The binder, a 66-residue miniprotein, covers a patch of helices and loops on a Bacterial transcriptional activator domain-containing protein from Paenibacillus. The patch has a few exposed leucines in the middle, basic side chains on one flank and a pair of aspartates on the other. All structures and binding effects described here are computed, not measured.

Target sequence: MFRRDYLLRMVEEMTEMIGKVFELKQKKMHIDALWELDEWLKRQFRLNSQLLNSLPVEDIIDLFRLGDGVEVDKVQQVARIMEEEGRVYMDQGLTDQALVRWMKALHLYLYSLLHGANREILSASERVAALQEEIKGYELSEKTERLMALYHEKAGRYDEAENSWYRLSRQDQYAQEAAEFYKRLLLHEDAQLEQGGLPRTEVEEGLRELQGR

Starting binder sequence: QSDLDRRFADYNDDFSRRELYVTALRNIAEHGSEDDADADLAMALRLGPRLGFSPDEARELIREFR

The binder's first helix lies against target Lys42, Arg43 and Arg46 and runs past Gln50 and Leu51. Its second helix also meets target Arg46, then crosses Leu47, Leu51 and Leu63 to reach Asp59 and Asp62. Both chains have an Arg46, a Leu47 and a Leu51, so the chain matters. Every mutation is made in the binder, on the best design so far, called the parent sequence.

## Trial 1: position 27

The first mutation is asparagine 27 to tyrosine. This first-helix asparagine rests against target Lys42 and Arg46 and hydrogen bonds to the backbone of target Leu47. The modelled interaction gets far weaker, with no reliable placement of the binder. A long aromatic side chain probably cannot reproduce that close approach to the backbone.

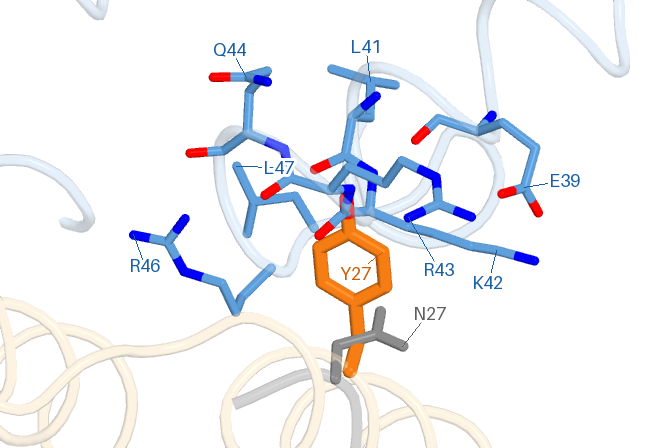
Asparagine 27 to tyrosine, laid onto the parent's pose near target Lys42, Arg46 and Leu47, with the old side chain gray, the new one orange and target residues blue. Here and below, any dashes link polar atoms that lie close in one sampled model; the text counts only contacts that most of the models share.

## Trial 2: positions 24 and 36

Alanine 24 goes to asparagine and aspartate 36 to asparagine. Ala24, in the first helix, grazes target Arg46, while Asp36, in the second, forms a salt bridge with it. The variant scores level with the parent sequence and is not kept. The pose shifts: Asn24 hydrogen bonds to the arginine's backbone, Asn36 touches it without a salt bridge, and the two Leu51 residues part. Gains and losses may cancel.

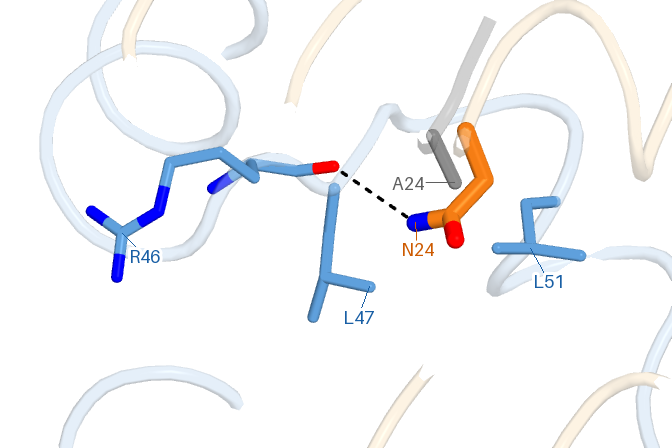
Alanine 24 to asparagine, with target Arg46, Leu47 and Leu51.

## Trial 3: positions 24 and 47

Here alanine 24 changes to proline and leucine 47 to lysine. The alanine just reaches target Arg46, and the second-helix leucine sits on target Leu51 and Leu63. By the model, this design is much less likely to bind, and its pose is uncertain. Proline could distort the helix and lysine puts charge among leucines, so either might be responsible.

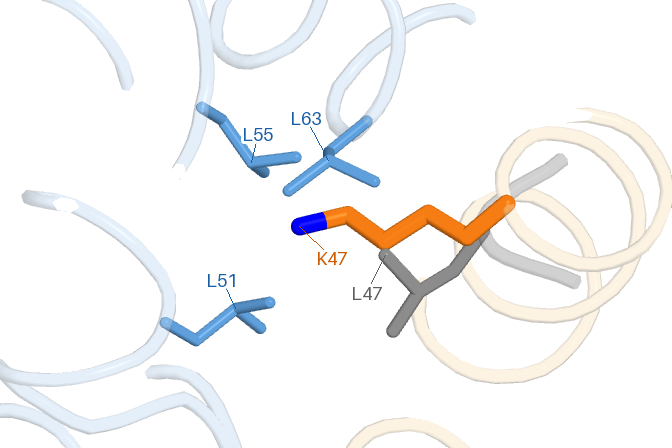
Leucine 47 to lysine, laid onto the parent's pose beside target Leu51, Leu55 and Leu63.

## Trial 4: positions 40 and 46

Two second-helix residues change, aspartate 40 to phenylalanine and arginine 46 to histidine. Asp40 pairs with target Arg46, while the binder's own Arg46 lies against target Asp62 and Arg65, hydrogen bonding to the latter's backbone. The result scores far below the parent sequence. No dependable complex emerges. Losing the salt bridge is a plausible cause, but so is histidine's shorter reach.

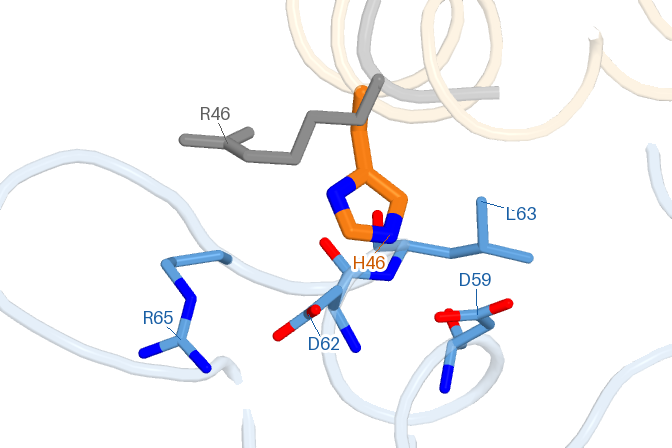
Arginine 46 to histidine, laid onto the parent's pose near target Asp62 and Arg65.

## Trial 5: positions 30 and 31

In the first helix, glutamate 30 becomes lysine and histidine 31 becomes tyrosine. Glu30 has no consistent target contact, and His31 leans on target Lys42, Arg43 and Arg46. The modelled interaction gets stronger, making this the new parent sequence.

Tyr31 keeps the same partners, and Lys30 stays clear of the target. Binder Asn27 adds a hydrogen bond to the backbone of target Arg46, and binder Met43 now touches that arginine, while Asp36 retains only its salt bridge to it. A larger aromatic face may suit these long cationic side chains, although the two mutations cannot be credited separately.

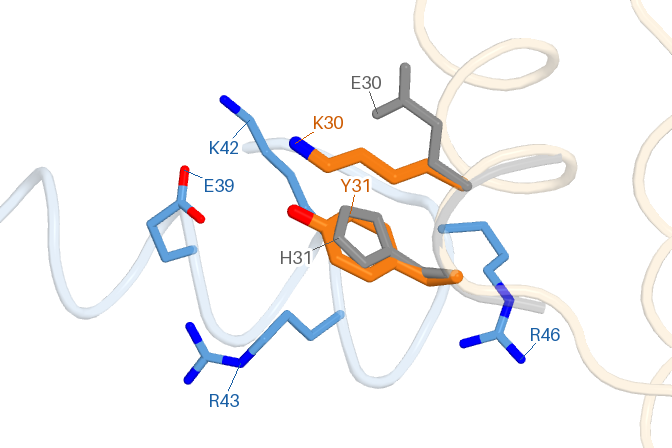
Histidine 31 to tyrosine and glutamate 30 to lysine, with target Lys42, Arg43 and Arg46.

## Trial 6: position 28

Isoleucine 28, which presses against target Arg46 from the first helix, is changed to leucine. The variant scores well below the parent sequence, a large drop. Leu28 only brushes the arginine. Since the two residues are isomers, shape is the likely issue: branching next to the backbone may put bulk where the arginine needs support.

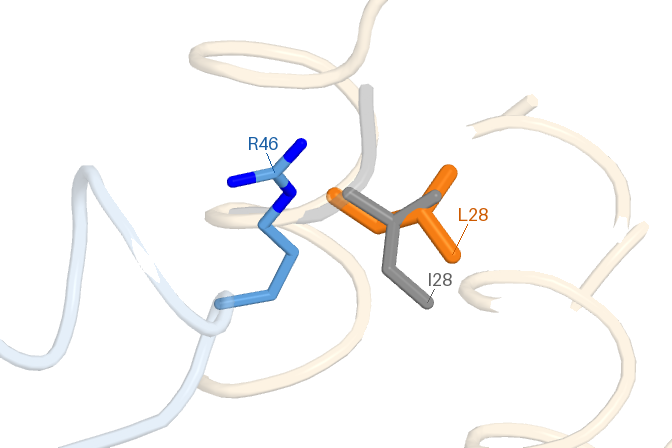
Isoleucine 28 to leucine, beside target Arg46.

## Trial 7: positions 24 and 39

The mutations are alanine 24 to valine and alanine 39 to proline. Ala24 lightly touches target Arg46 and Leu51, and Ala39, in the second helix, skims target Leu66 and Glu71. The modelled interaction is essentially unchanged, so the parent sequence stays. In a shifted pose, Val24 keeps the same light contacts and Pro39 has no steady ones. Both could be neutral, or their effects could be opposed.

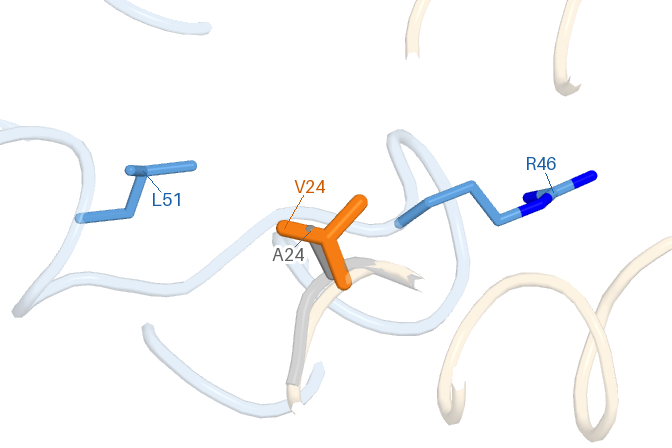
Alanine 24 to valine, with target Arg46 and Leu51.

## Trial 8: positions 28 and 47

Next come isoleucine 28 to methionine and leucine 47 to tyrosine. The isoleucine supports target Arg46, and the leucine contacts target Leu51 and Leu63. Binding becomes far less likely by the model, which finds no convincing arrangement. Methionine lacks isoleucine's branch and tyrosine may crowd the leucines, but the trial cannot apportion the loss.

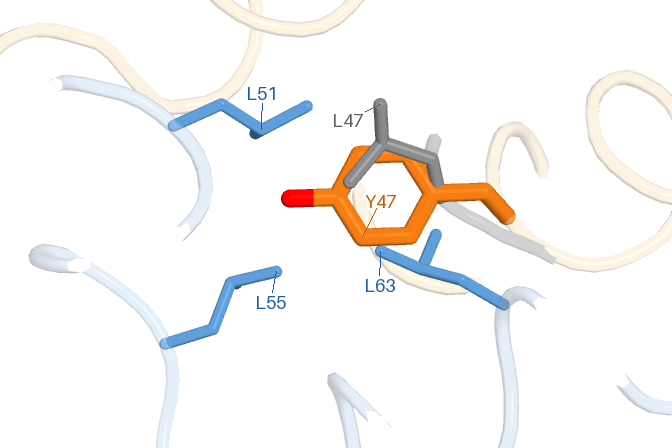
Leucine 47 to tyrosine, with target Leu51, Leu55 and Leu63.

## Trial 9: position 39

Alanine 39, in glancing contact with target Leu66 and Glu71, changes to glutamate. It scores about the same as the parent sequence and is set aside. Glu39 forms a salt bridge with target Lys74 but also approaches target Glu71, so repulsion may offset the attraction.

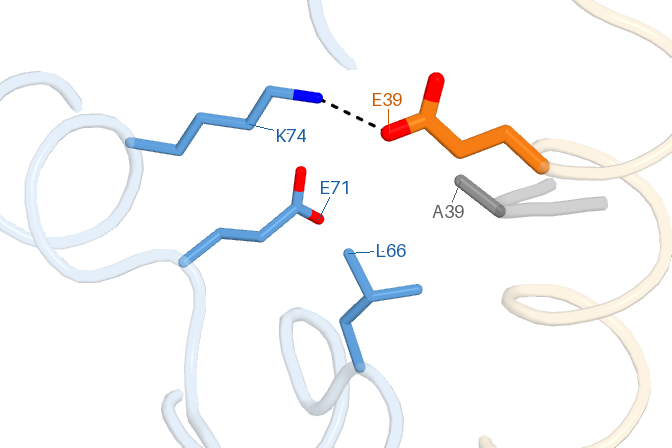
Alanine 39 to glutamate, with target Leu66, Glu71 and Lys74.

## Trial 10: positions 27 and 31

This trial combines asparagine 27 to lysine with tyrosine 31 to serine. Asn27 hydrogen bonds to the backbone of target Arg46 and Leu47, and Tyr31 covers target Lys42, Arg43 and Arg46. The modelled interaction weakens sharply, leaving no trustworthy pose. Lysine brings positive charge to a basic patch and serine gives up the ring; both could contribute.

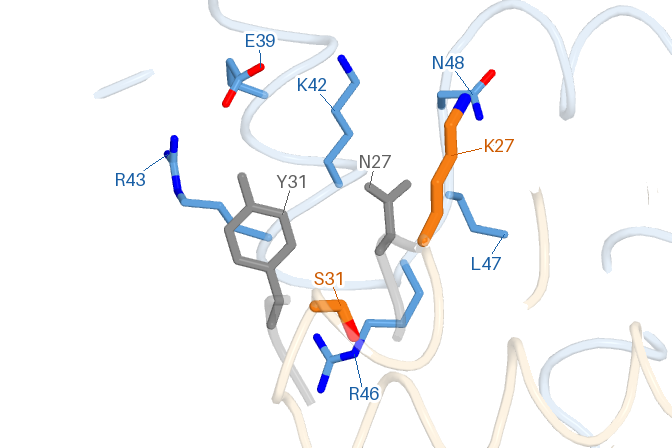
Asparagine 27 to lysine and tyrosine 31 to serine, laid onto the parent's pose near target Lys42, Arg43, Arg46 and Leu47.

## Trial 11: position 24

Alanine 24 to valine is now made alone, replacing the methyl group that grazes target Arg46 and Leu51. The variant scores above the parent sequence and takes its place.

Val24 touches both residues lightly and also reaches target Asn48. Binder Arg50 settles against target Asp62, while binder Met43 leaves target Arg46. Valine may fill a small gap, though such faint contacts explain the gain only partly. The comparison suggests that Pro39 masked this benefit in trial 7.

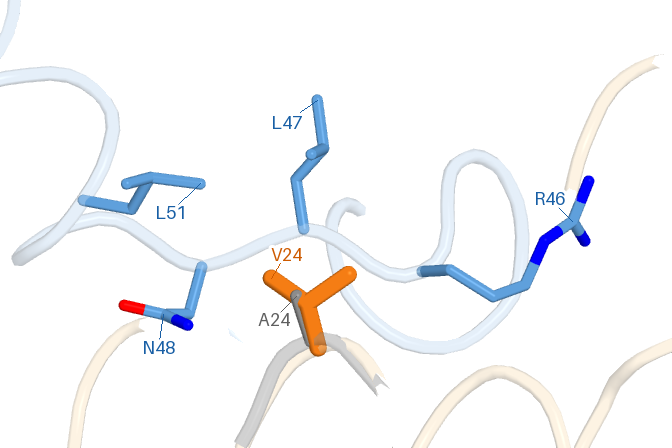
Alanine 24 to valine, with target Arg46, Asn48 and Leu51.

## Trial 12: position 24

Valine 24, lightly touching target Arg46, Asn48 and Leu51, goes to glutamate. The modelled interaction gets weaker, and valine stays. Glu24 lies against target Leu47 and Leu51. Some contacts appear elsewhere, but binder Asn27 loses both its contact with target Lys42 and its hydrogen bond to the target Arg46 backbone. A carboxylate among leucines is probably costly, and it seems to unsettle the asparagine.

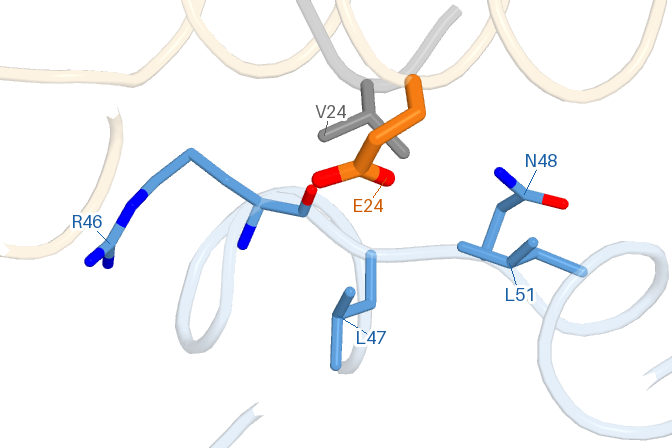
Valine 24 to glutamate, with target Arg46, Leu47, Asn48 and Leu51.

## Trial 13: position 27

The mutation is asparagine 27 to phenylalanine, at the residue that hydrogen bonds to the backbone of target Arg46 and Leu47. By the model, the variant is far less likely to bind, and its position on the target is unresolved. Phenylalanine can make neither bond, and together with trial 1 this suggests that a ring fits poorly here.

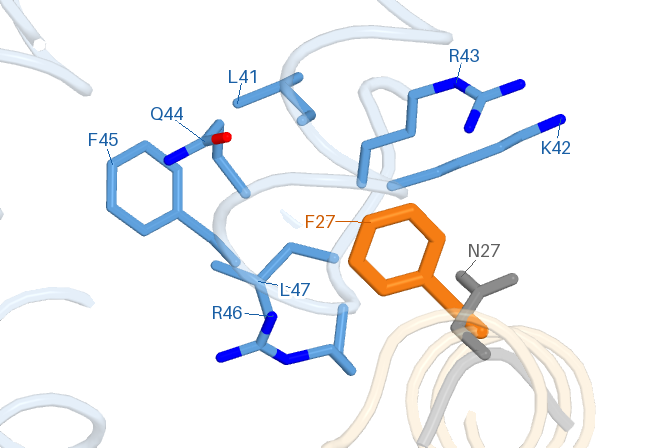
Asparagine 27 to phenylalanine, laid onto the parent's pose near target Lys42, Arg46 and Leu47.

## Trial 14: position 16

Serine 16, a first-helix residue without a steady target contact, becomes asparagine. The modelled interaction holds about level, and the mutation is not carried forward. Asn16 also stays off the target, as might be expected of a polar swap outside the interface.

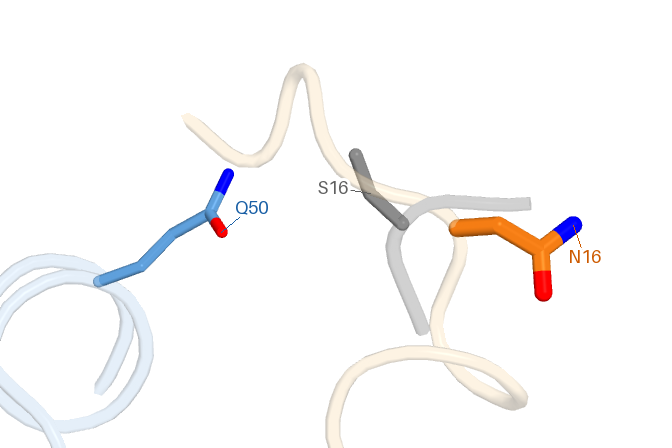
Serine 16 to asparagine, with target Gln50.

## Trial 15: positions 20 and 28

Leucine 20 changes to arginine and isoleucine 28 to valine, both in the first helix. Leu20 lies on target Gln50 and Leu51, and Ile28 on target Arg46. The pair scores on a par with the parent sequence, which is retained. Arg20 trades its packing for a hydrogen bond to target Ser54, and Val28 still contacts the arginine. Valine shares isoleucine's beta branch, supporting the shape argument from trial 6.

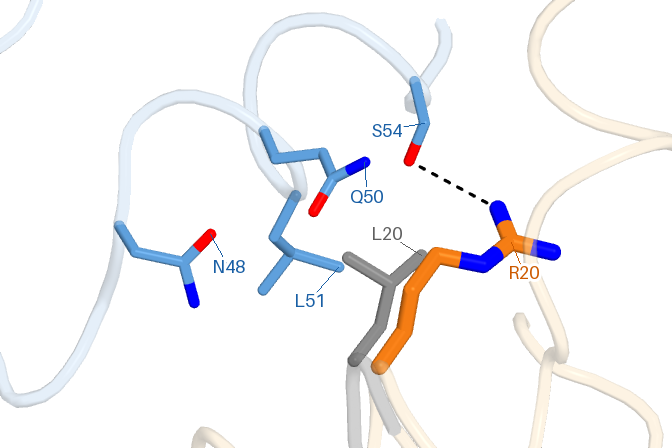
Leucine 20 to arginine, with target Gln50, Leu51 and Ser54.

## Trial 16: positions 36 and 50

In the second helix, aspartate 36 goes to glutamate and arginine 50 to lysine. Asp36 forms a salt bridge with target Arg46, and Arg50 with target Asp59 and Asp62. By the model, this design is more likely to bind, and it becomes the parent sequence.

Glu36 now bridges to both target Arg46 and Lys74. Lys50 keeps both aspartates and adds contact with target Leu63. Each mutation preserves charge and gains a partner, so either or both may account for the improvement.

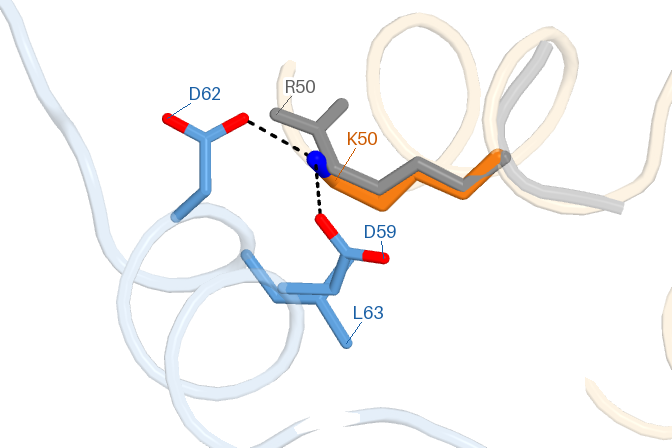
Arginine 50 to lysine, with target Asp59, Asp62 and Leu63.

## Trial 17: positions 27 and 31

Asparagine 27 to tyrosine is paired with tyrosine 31 to glutamine. Asn27 holds its two hydrogen bonds to the target backbone, and Tyr31 rests on target Lys42 and Arg43. The modelled interaction gets much weaker. In a shifted pose, Tyr27 touches target Lys42, Arg46 and Leu47 without those bonds, and Gln31 reaches only Lys42. The missing bonds fit the earlier results at position 27, though losing the ring at 31 may add to the drop.

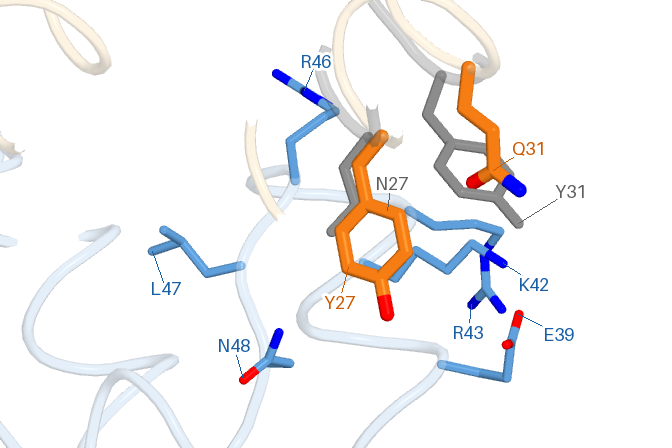
Asparagine 27 to tyrosine and tyrosine 31 to glutamine, with target Lys42, Arg43, Arg46 and Leu47.

## The resulting design

The best design overall comes from trial 16. It carries Val24, Lys30, Tyr31, Glu36 and Lys50, scores far above the starting binder, and has a confidently predicted interface.

Final binder sequence: QSDLDRRFADYNDDFSRRELYVTVLRNIAKYGSEDEADADLAMALRLGPKLGFSPDEARELIREFR

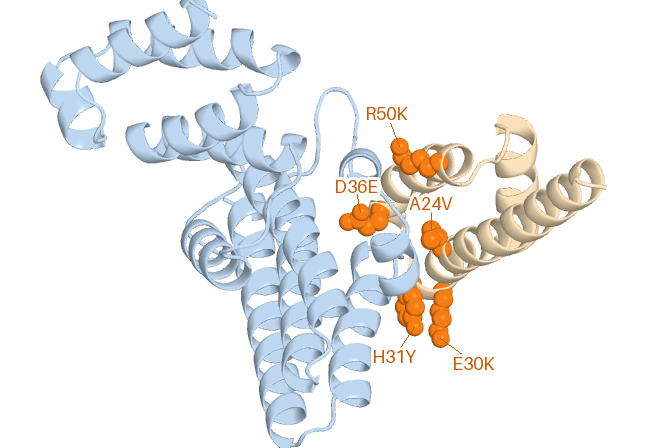
The final complex, with the target pale blue, the binder pale orange and side chains that differ from the start as orange spheres.

## What this target wants

The predictions favor a binder that surrounds target Arg46. Asparagine at binder position 27 hydrogen bonds to the backbone there, a beta-branched residue at 28 supports the side chain, and acids at 36 and 40 pair with its charge. Glutamate at 36 also reaches target Lys74. Tyrosine at 31 lies on target Lys42 and Arg43, and a small hydrophobic residue, valine, is preferred at 24.

Across the rest of the patch, the favored design sets binder Met43, Leu47 and Leu51 against the target's leucines, with Leu20 at the edge and binder Arg46 against target Asp62 and Arg65. Lysine at 50 pairs with target Asp59 and Asp62. Binder positions 16, 20 and 39 appear more forgiving.

The predictions argue against aromatic rings at 27, leucine at 28 and glutamate at 24. Replacing binder Asp40, Arg46 or Leu47, or putting serine or glutamine at 31, also looks risky, though those changes were only seen alongside another mutation.